Interviewer: The target is a bacterial PaaI family thioesterase: MPADAAVLTVEYKVNFLSPAQGDRIVARARVTKHGRTVTVSTCHVFAVADRQERIIATMLSTLMTVRDREGLRG

The starting design is a 73-residue minibinder: SSEFRKKLRERAEVKPLSDDRVEVTVKLPEGFKLPPGKSIYVPDPTLEPGAKSKLEILEAAVFKLLPFLLSIN

Computed backbone of the complex, before any changes:
Amino acid sequence: MPADAAVLTVEYKVNFLSPAQGDRIVARARVTKHGRTVTVSTCHVFAVADRQERIIATMLSTLMTVRDREGLRG
Amino acid sequence: SSEFRKKLRERAEVKPLSDDRVEVTVKLPEGFKLPPGKSIYVPDPTLEPGAKSKLEILEAAVFKLLPFLLSIN
């Protein structure tokens, strides 16, 4: 476990796709790529009513793993 | 908003589906509405010390998103 690593959330973008009606939302997220430095993930969000799921939002997020090095302190 | 995030985690059911997939379910508040056809872009240079597992990354991402969805009305 690299104790001298940190995770920087770089950015995320959310698209709201349609109006939601229902009893609950279900967010399903997955890693698209978990690289040495960059991790990209997606999330699809659904509204659920009466066993039907409708997509209502998506998110794409980018994270960066930053490792402690002499240069980080300058 | 961090208090809202804590309450949201207490109401949420988090189900890891694999080592790189998670499903989170939250009951919708009464009168909840989403604005259609909108997008937001959030530059978020938040630095969190320590290594994170893939599942921890996913859970954090979902719980950053959910307050946006639940607070829009």
């Amino acid at each position: 476990m690299p104790a001298d690593a940190a995770v920087l959330t770089v950015e995320y973008k959310v698209n709201f796709l349609s109006p939601a009606q229902g009893d609950r939302i279900v967010a399903r997220a997955r890693v698209t790529k978990h690289g040495r430095t960059v991790t990209v993930s997606t999330c699809h969000v659904f509204a659920v009513a009466d066993r039907q799921e409708r997509i209502i939002a998506t998110m794409l997020s980018t994270l960066m793993t930053v490792r402690d090095r002499e240069g980080l302190r300058g | 908003s961090s208090e809202f995030r804590k309450k949201l985690r207490e109401r949420a059911e988090v189900k890891p589906l694999s080592d790189d997939r998670v499903e989170v379910t939250v009951k919708l508040p009464e009168g909840f509405k989403l604005p259609p056809g909108k997008s937001i872009y959030v530059p978020d240079p938040t630095l969190e010390p320590g290594a994170k597992s893939k599942l921890e990354i996913l859970e954090a991402a979902v719980f950053k998103l959910l307050p946006f969805l639940l607070s829009i009305n």

Where do they meet?

Designer: Binder strands form backbone hydrogen bonds along two target stretches, A5 to F16 and D23 to V31, while a binder helix lies against largely hydrophobic strand residues. All structures and outcomes here are computed, not measured. Each candidate is compared with the parent sequence, the best design so far.

Interviewer: How does E23F/S39L bind compared with the parent sequence?

Designer: Far more weakly, the prediction says. F23 still touches target V26 and R28 but cannot make glutamate's salt bridge to R28. That loss is a plausible cause, though L39, now against target K13, may contribute.

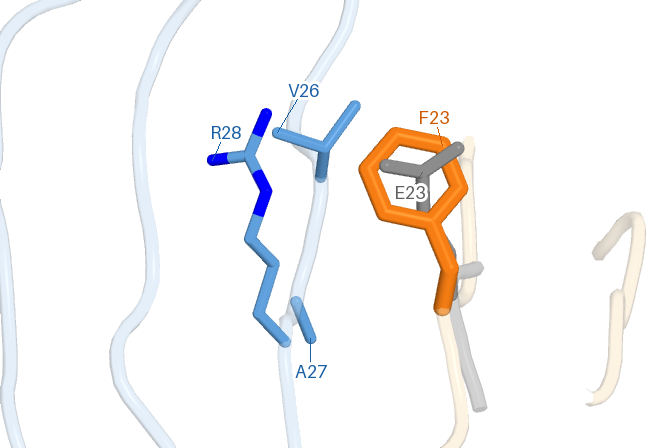
E23F beside target V26 and R28, with the old side chain gray, the new one orange and target residues blue. The close-ups each come from a single predicted structure, whose polar contacts are dashed; only those that persist from model to model count as bonds in the text.

Interviewer: True or false: Y41D/L65N weakens binding.

Designer: True, as modelled. Strand residue 41 loses its hydrogen bond to target E11. In the helix, N65 hydrogen-bonds to target S61 but gives up leucine's contacts with V14 and C43, probably a poor trade on a greasy surface.

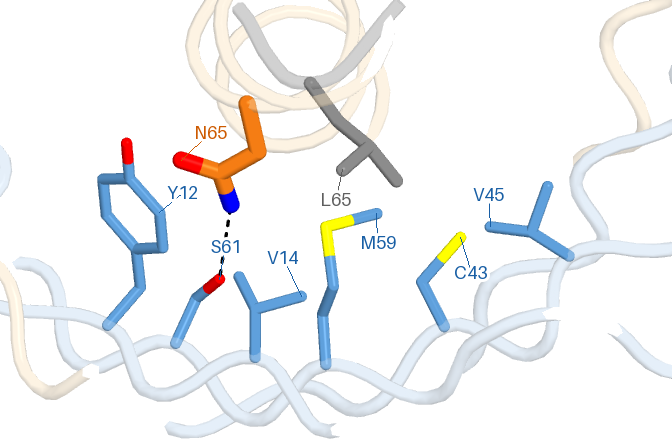
L65N near target V14, C43, M59 and S61.

Interviewer: Weaker or stronger with L34A/L69M?

Designer: Stronger, by prediction. The smaller loop residue A34 touches target P19 and A20, leaving F16 and I56. Flexible M69 in the helix keeps F16 and picks up I56 and A57, while binder P35 also reaches F16. The pair may fit this hydrophobic patch better, and both mutations enter the parent sequence.

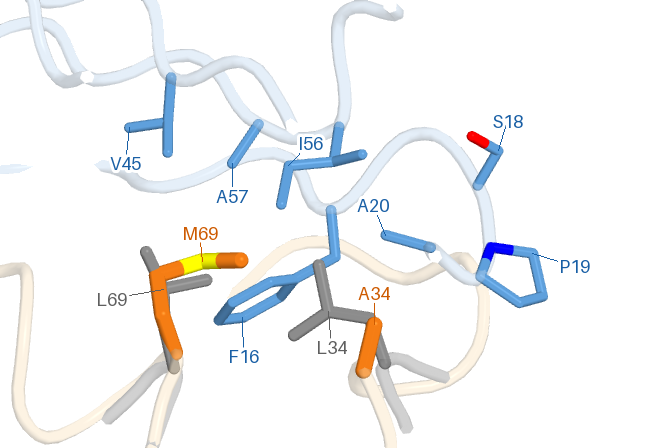
L34A and L69M around target F16, P19, A20 and I56.

Interviewer: Would D20S/P45I change binding?

Designer: Yes, it is predicted to weaken. S20 keeps the backbone hydrogen bond to target V31, and I45 gains contact with target L8. The contacts don't explain the drop, though removing proline may loosen that loop.

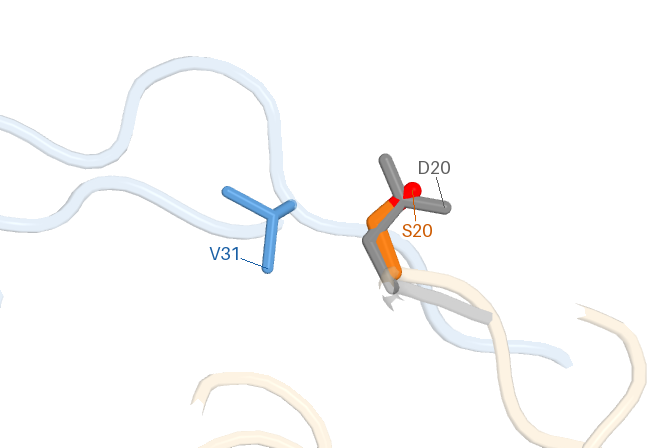
D20S beside target V31.

Interviewer: Is D44T/E48L a stronger binder or a weaker one?

Designer: Neither, in the model. Loop residue 44 loses its backbone bond to target V10 and its contact with Y12, while L48 adds side-chain contact with target V7. These may offset each other. The parent sequence stays.

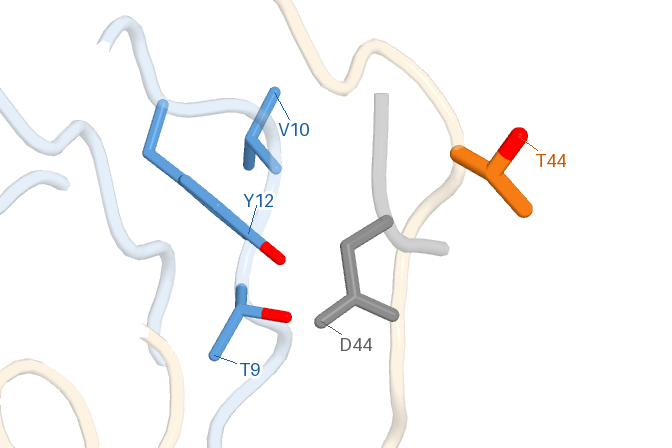
D44T near target T9, V10 and Y12.

Interviewer: How does E48L alone compare?

Designer: Its predicted binding is about the same. Leucine now touches target T9, and the backbone bond to target V7 persists, suggesting that this strand position works mainly through its backbone.

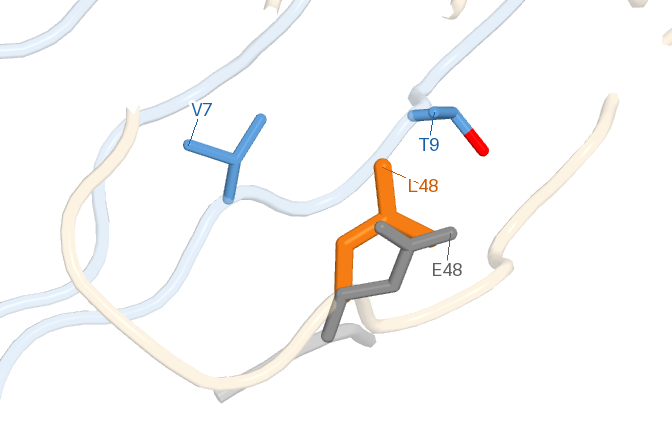
E48L beside target V7 and T9.

Interviewer: True or false: V24Y/Y41Q makes a weaker binder.

Designer: True, according to the prediction. Y24 retains the backbone bond to target A27. Q41 still hydrogen-bonds to target E11 but rests against K13 instead. Losing the aromatic ring or crowding position 24 could be responsible.

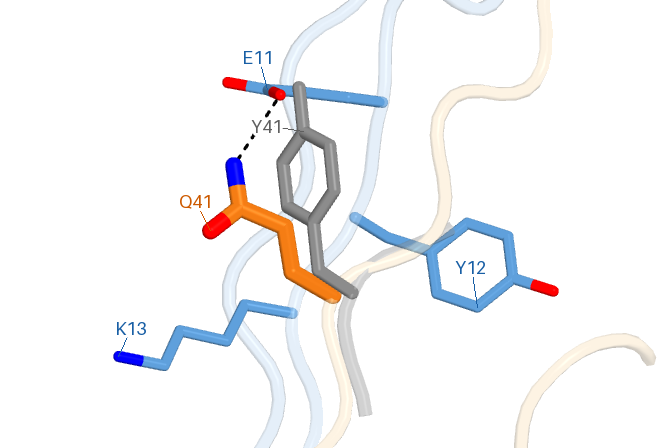
Y41Q near target E11 and K13.

Interviewer: V42L/L47I: weaker or stronger?

Designer: Neither, as computed. L42 preserves both the backbone bond and the side-chain contact with target Y12, and I47 keeps target L8 while losing A6. These strand positions seem to tolerate similar hydrophobic residues.

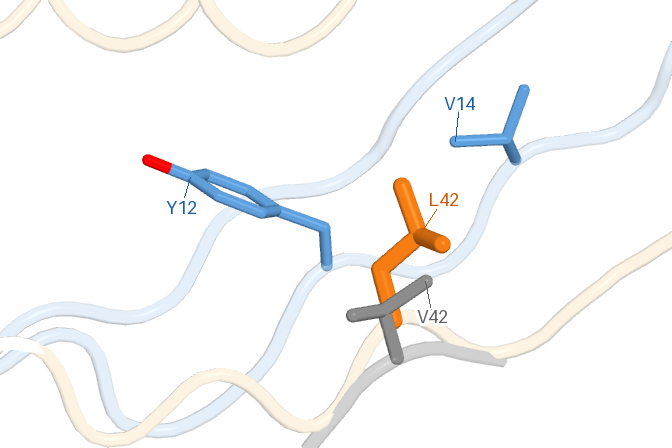
V42L beside target Y12 and V14.

Interviewer: Would V22I make any difference?

Designer: Essentially none is predicted. Both residues are β-branched, which suits a strand, and both make the backbone bond to target A29.

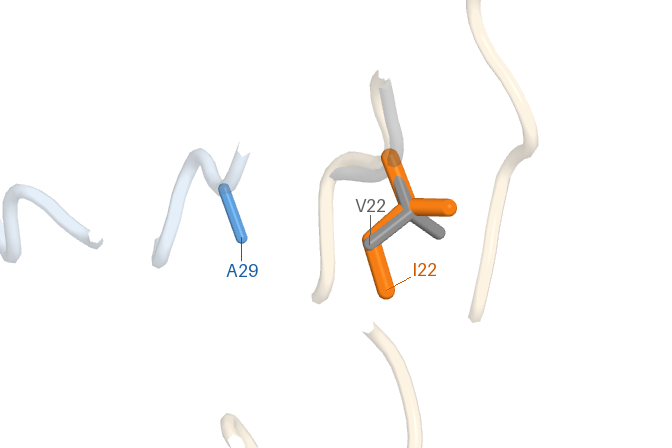
V22I beside target A29.

Interviewer: Which describes A34L/L58F, stronger or weaker?

Designer: Much weaker in the prediction, with no reliable bound arrangement. Helix residue L58 normally sits against target A29, R30 and V31, where phenylalanine may be too bulky. Restoring L34 could also crowd M69, so the blame is uncertain.

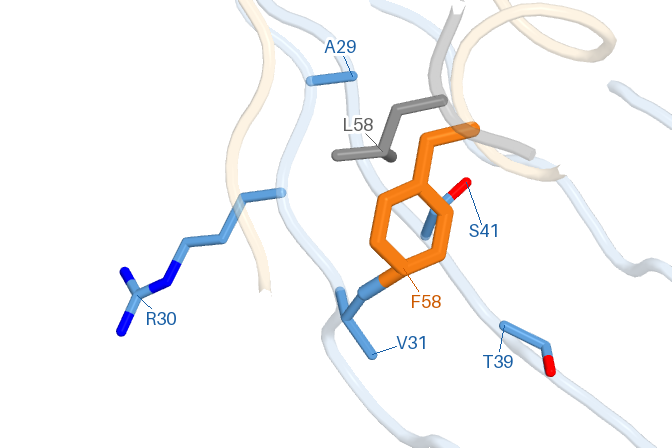
L58F near target A29, R30 and V31.

Interviewer: How does L47V/V62D compare with the parent sequence?

Designer: It is expected to bind far more weakly. V47 loses target A6, but so did I47 without apparent cost. That points toward D62, which makes no stable contact and puts a charge where valine grazed target A27, A29 and C43.

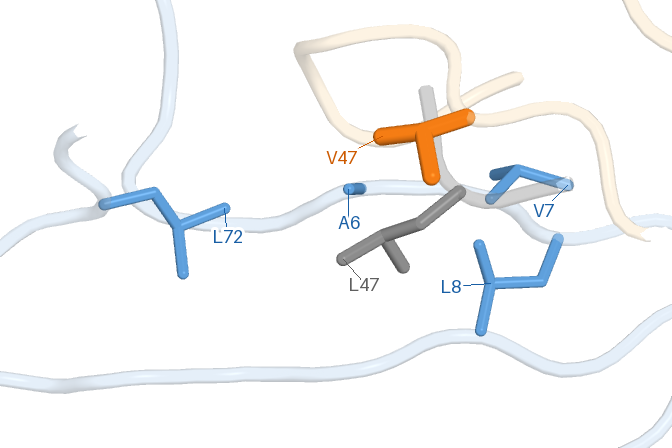
L47V near target A6, V7 and L8.

Interviewer: True or false: T25R/A61K weakens binding.

Designer: True, in the model. R25 puts a positive charge near target R24, which threonine simply touched. K61 contacts target S61, bringing a long, charged chain where the helix had only alanine. Repulsion or crowding could explain it.

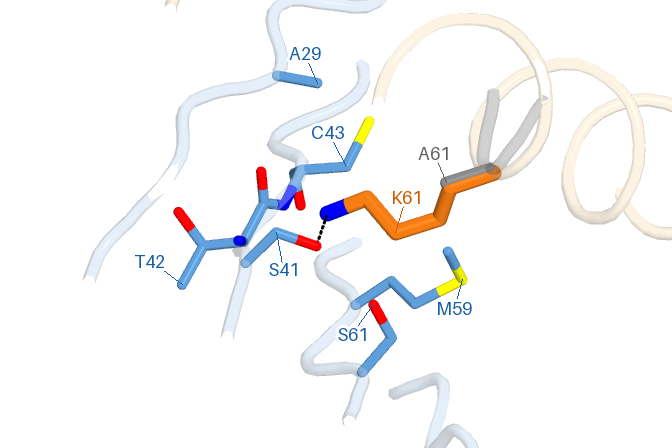
A61K near target S41, M59 and S61.

Interviewer: Weaker or stronger with V42Q/K54V?

Designer: Far weaker, by prediction, and the complex cannot be placed with confidence. Glutamine makes the residue against target Y12 polar, while valine shortens the helix side chain that reached target V31 and H34. Either might be costly.

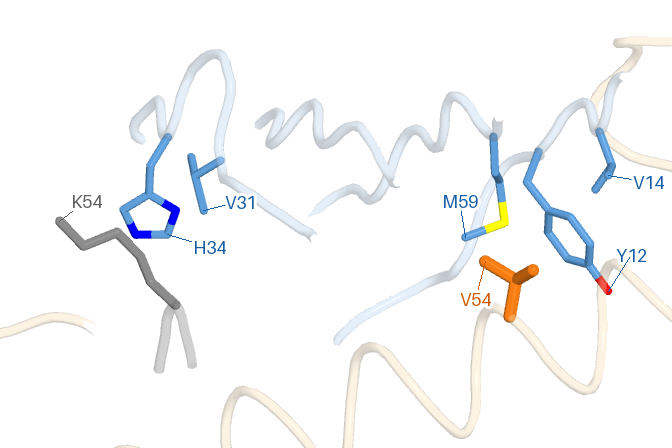
K54V overlaid on the earlier design's pose, with target Y12, V31 and H34 among the residues drawn.

Interviewer: Would K52R alter binding?

Designer: Not appreciably, as modelled. Arginine is also long and positive, and it lies against target V7 just as the loop's lysine does.

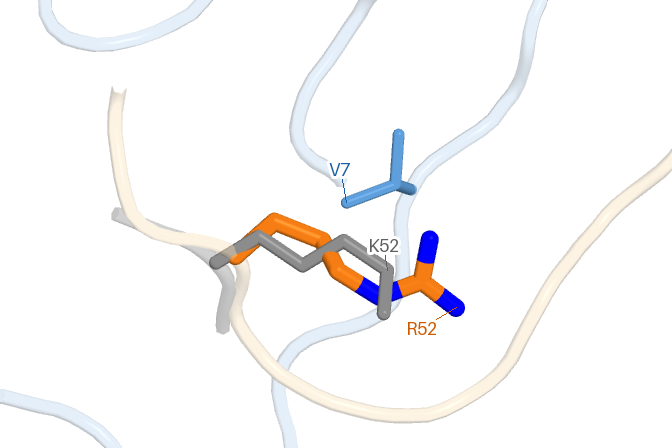
K52R beside target V7.

Interviewer: Is K38E stronger or weaker?

Designer: Neither, the prediction says. The strand residue loses its backbone bond and close contact with target F16, and only brushes V14 to F16. That interaction seems dispensable, perhaps because neighboring residues hold the strand.

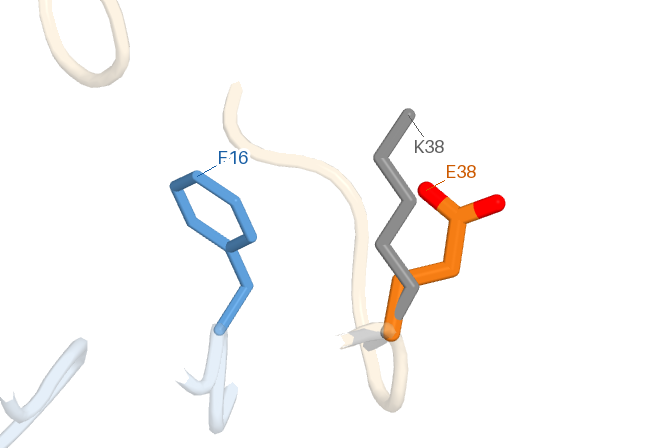
K38E beside target F16.

Interviewer: How does L58I compare?

Designer: Its computed binding matches the parent sequence. Isoleucine covers the same target residues, A29, R30 and V31, so a hydrophobic side chain of this size appears sufficient.

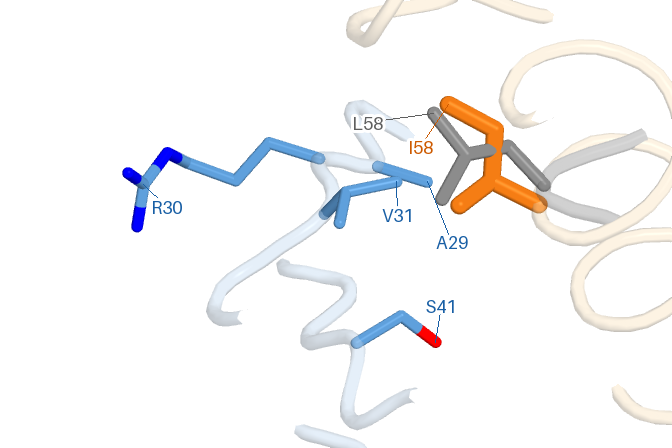
L58I near target A29, R30 and V31.

Interviewer: True or false: V24D/I57Q gives a weaker binder.

Designer: True, and the predicted loss is large, with no trustworthy pose. Aspartate is a poor strand former and may disturb the pairing with target A27. Glutamine replaces the helix's hydrophobic contact with target T39 and L63. Their effects cannot be separated.

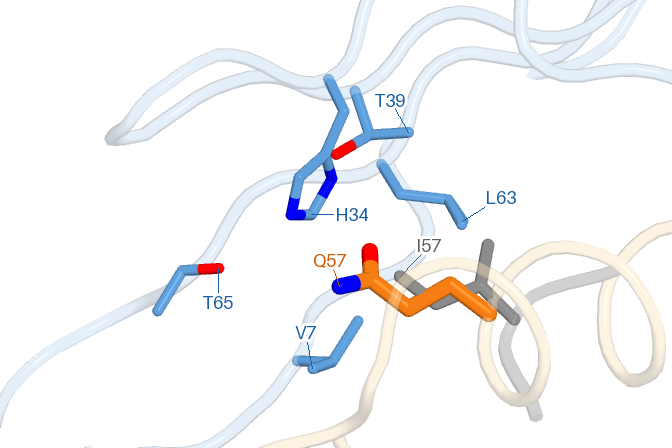
I57Q near target T39 and L63.

Interviewer: I57V/L65N: weaker or stronger?

Designer: Weaker, as predicted. V57 keeps target L63 but loses T39. N65 touches target Y12 and M59 but loses V14, C43 and V45. Both candidates containing L65N decline, which suggests a preference for leucine, although neither isolates it.

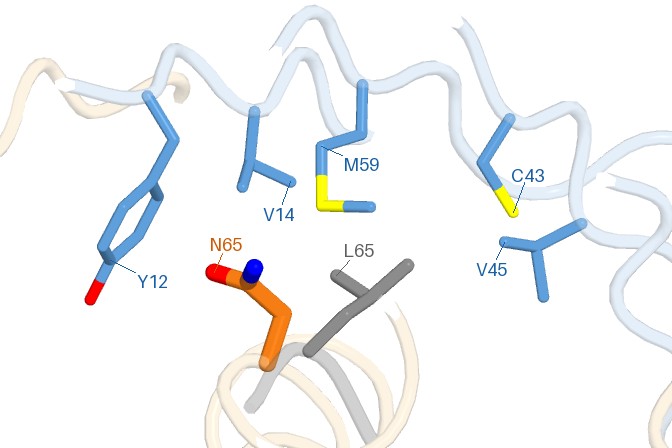
L65N near target Y12, V14, C43, V45 and M59.

Interviewer: Would L28K change binding?

Designer: Yes, it is predicted to strengthen. This loop residue keeps its backbone bond to target D23 and its contacts with D23 through I25, and now also reaches A20 and G22. Lysine's length probably helps it span that stretch. The nearby aspartate may suit its charge, though no salt bridge appears. L28K is carried forward.

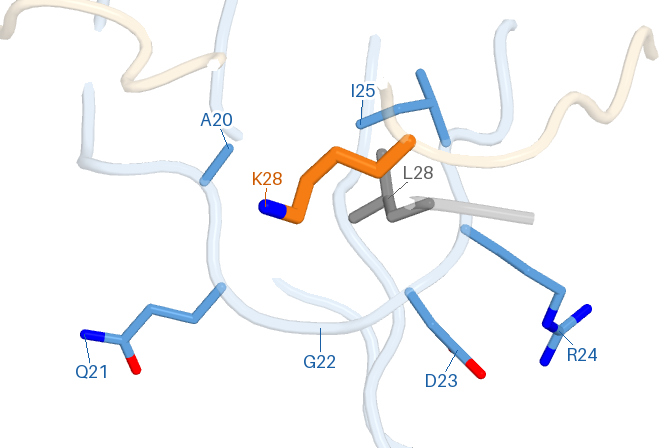
L28K along target A20 to I25.

Interviewer: Which design is best overall?

Designer: The one with L28K/L34A/L69M, which has a confidently modelled interface and is predicted to bind more strongly than the start: SSEFRKKLRERAEVKPLSDDRVEVTVKKPEGFKAPPGKSIYVPDPTLEPGAKSKLEILEAAVFKLLPFMLSIN

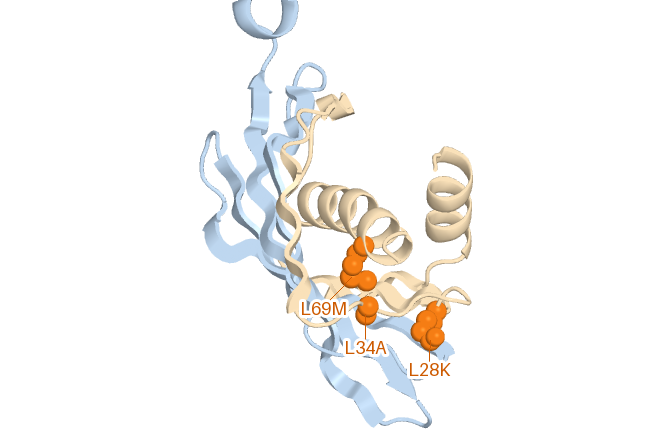
The final complex, with the target pale blue, the binder pale orange and side chains that differ from the start as orange spheres.

Interviewer: What does this target want from a binder?

Designer: The predictions favor backbone pairing along both target strands, through binder positions 20 to 28 and 37 to 50, with hydrophobic helix residues covering the sheet between. That means leucine or isoleucine at 58, valine or leucine at strand position 42, and probably I57 and L65. They favor A34 together with M69 around target F16, and lysine at 28. E23 opposite target R28 and Y41 against target E11 look worth keeping, while positions 22, 38, 48 and 52 tolerate the changes tried.

The likely things to avoid, all inferred from paired mutations, are polar or charged residues at 24, 42, 57, 62 and 65, extra bulk at 58 or 61, and a positive charge at 25, next to target R24.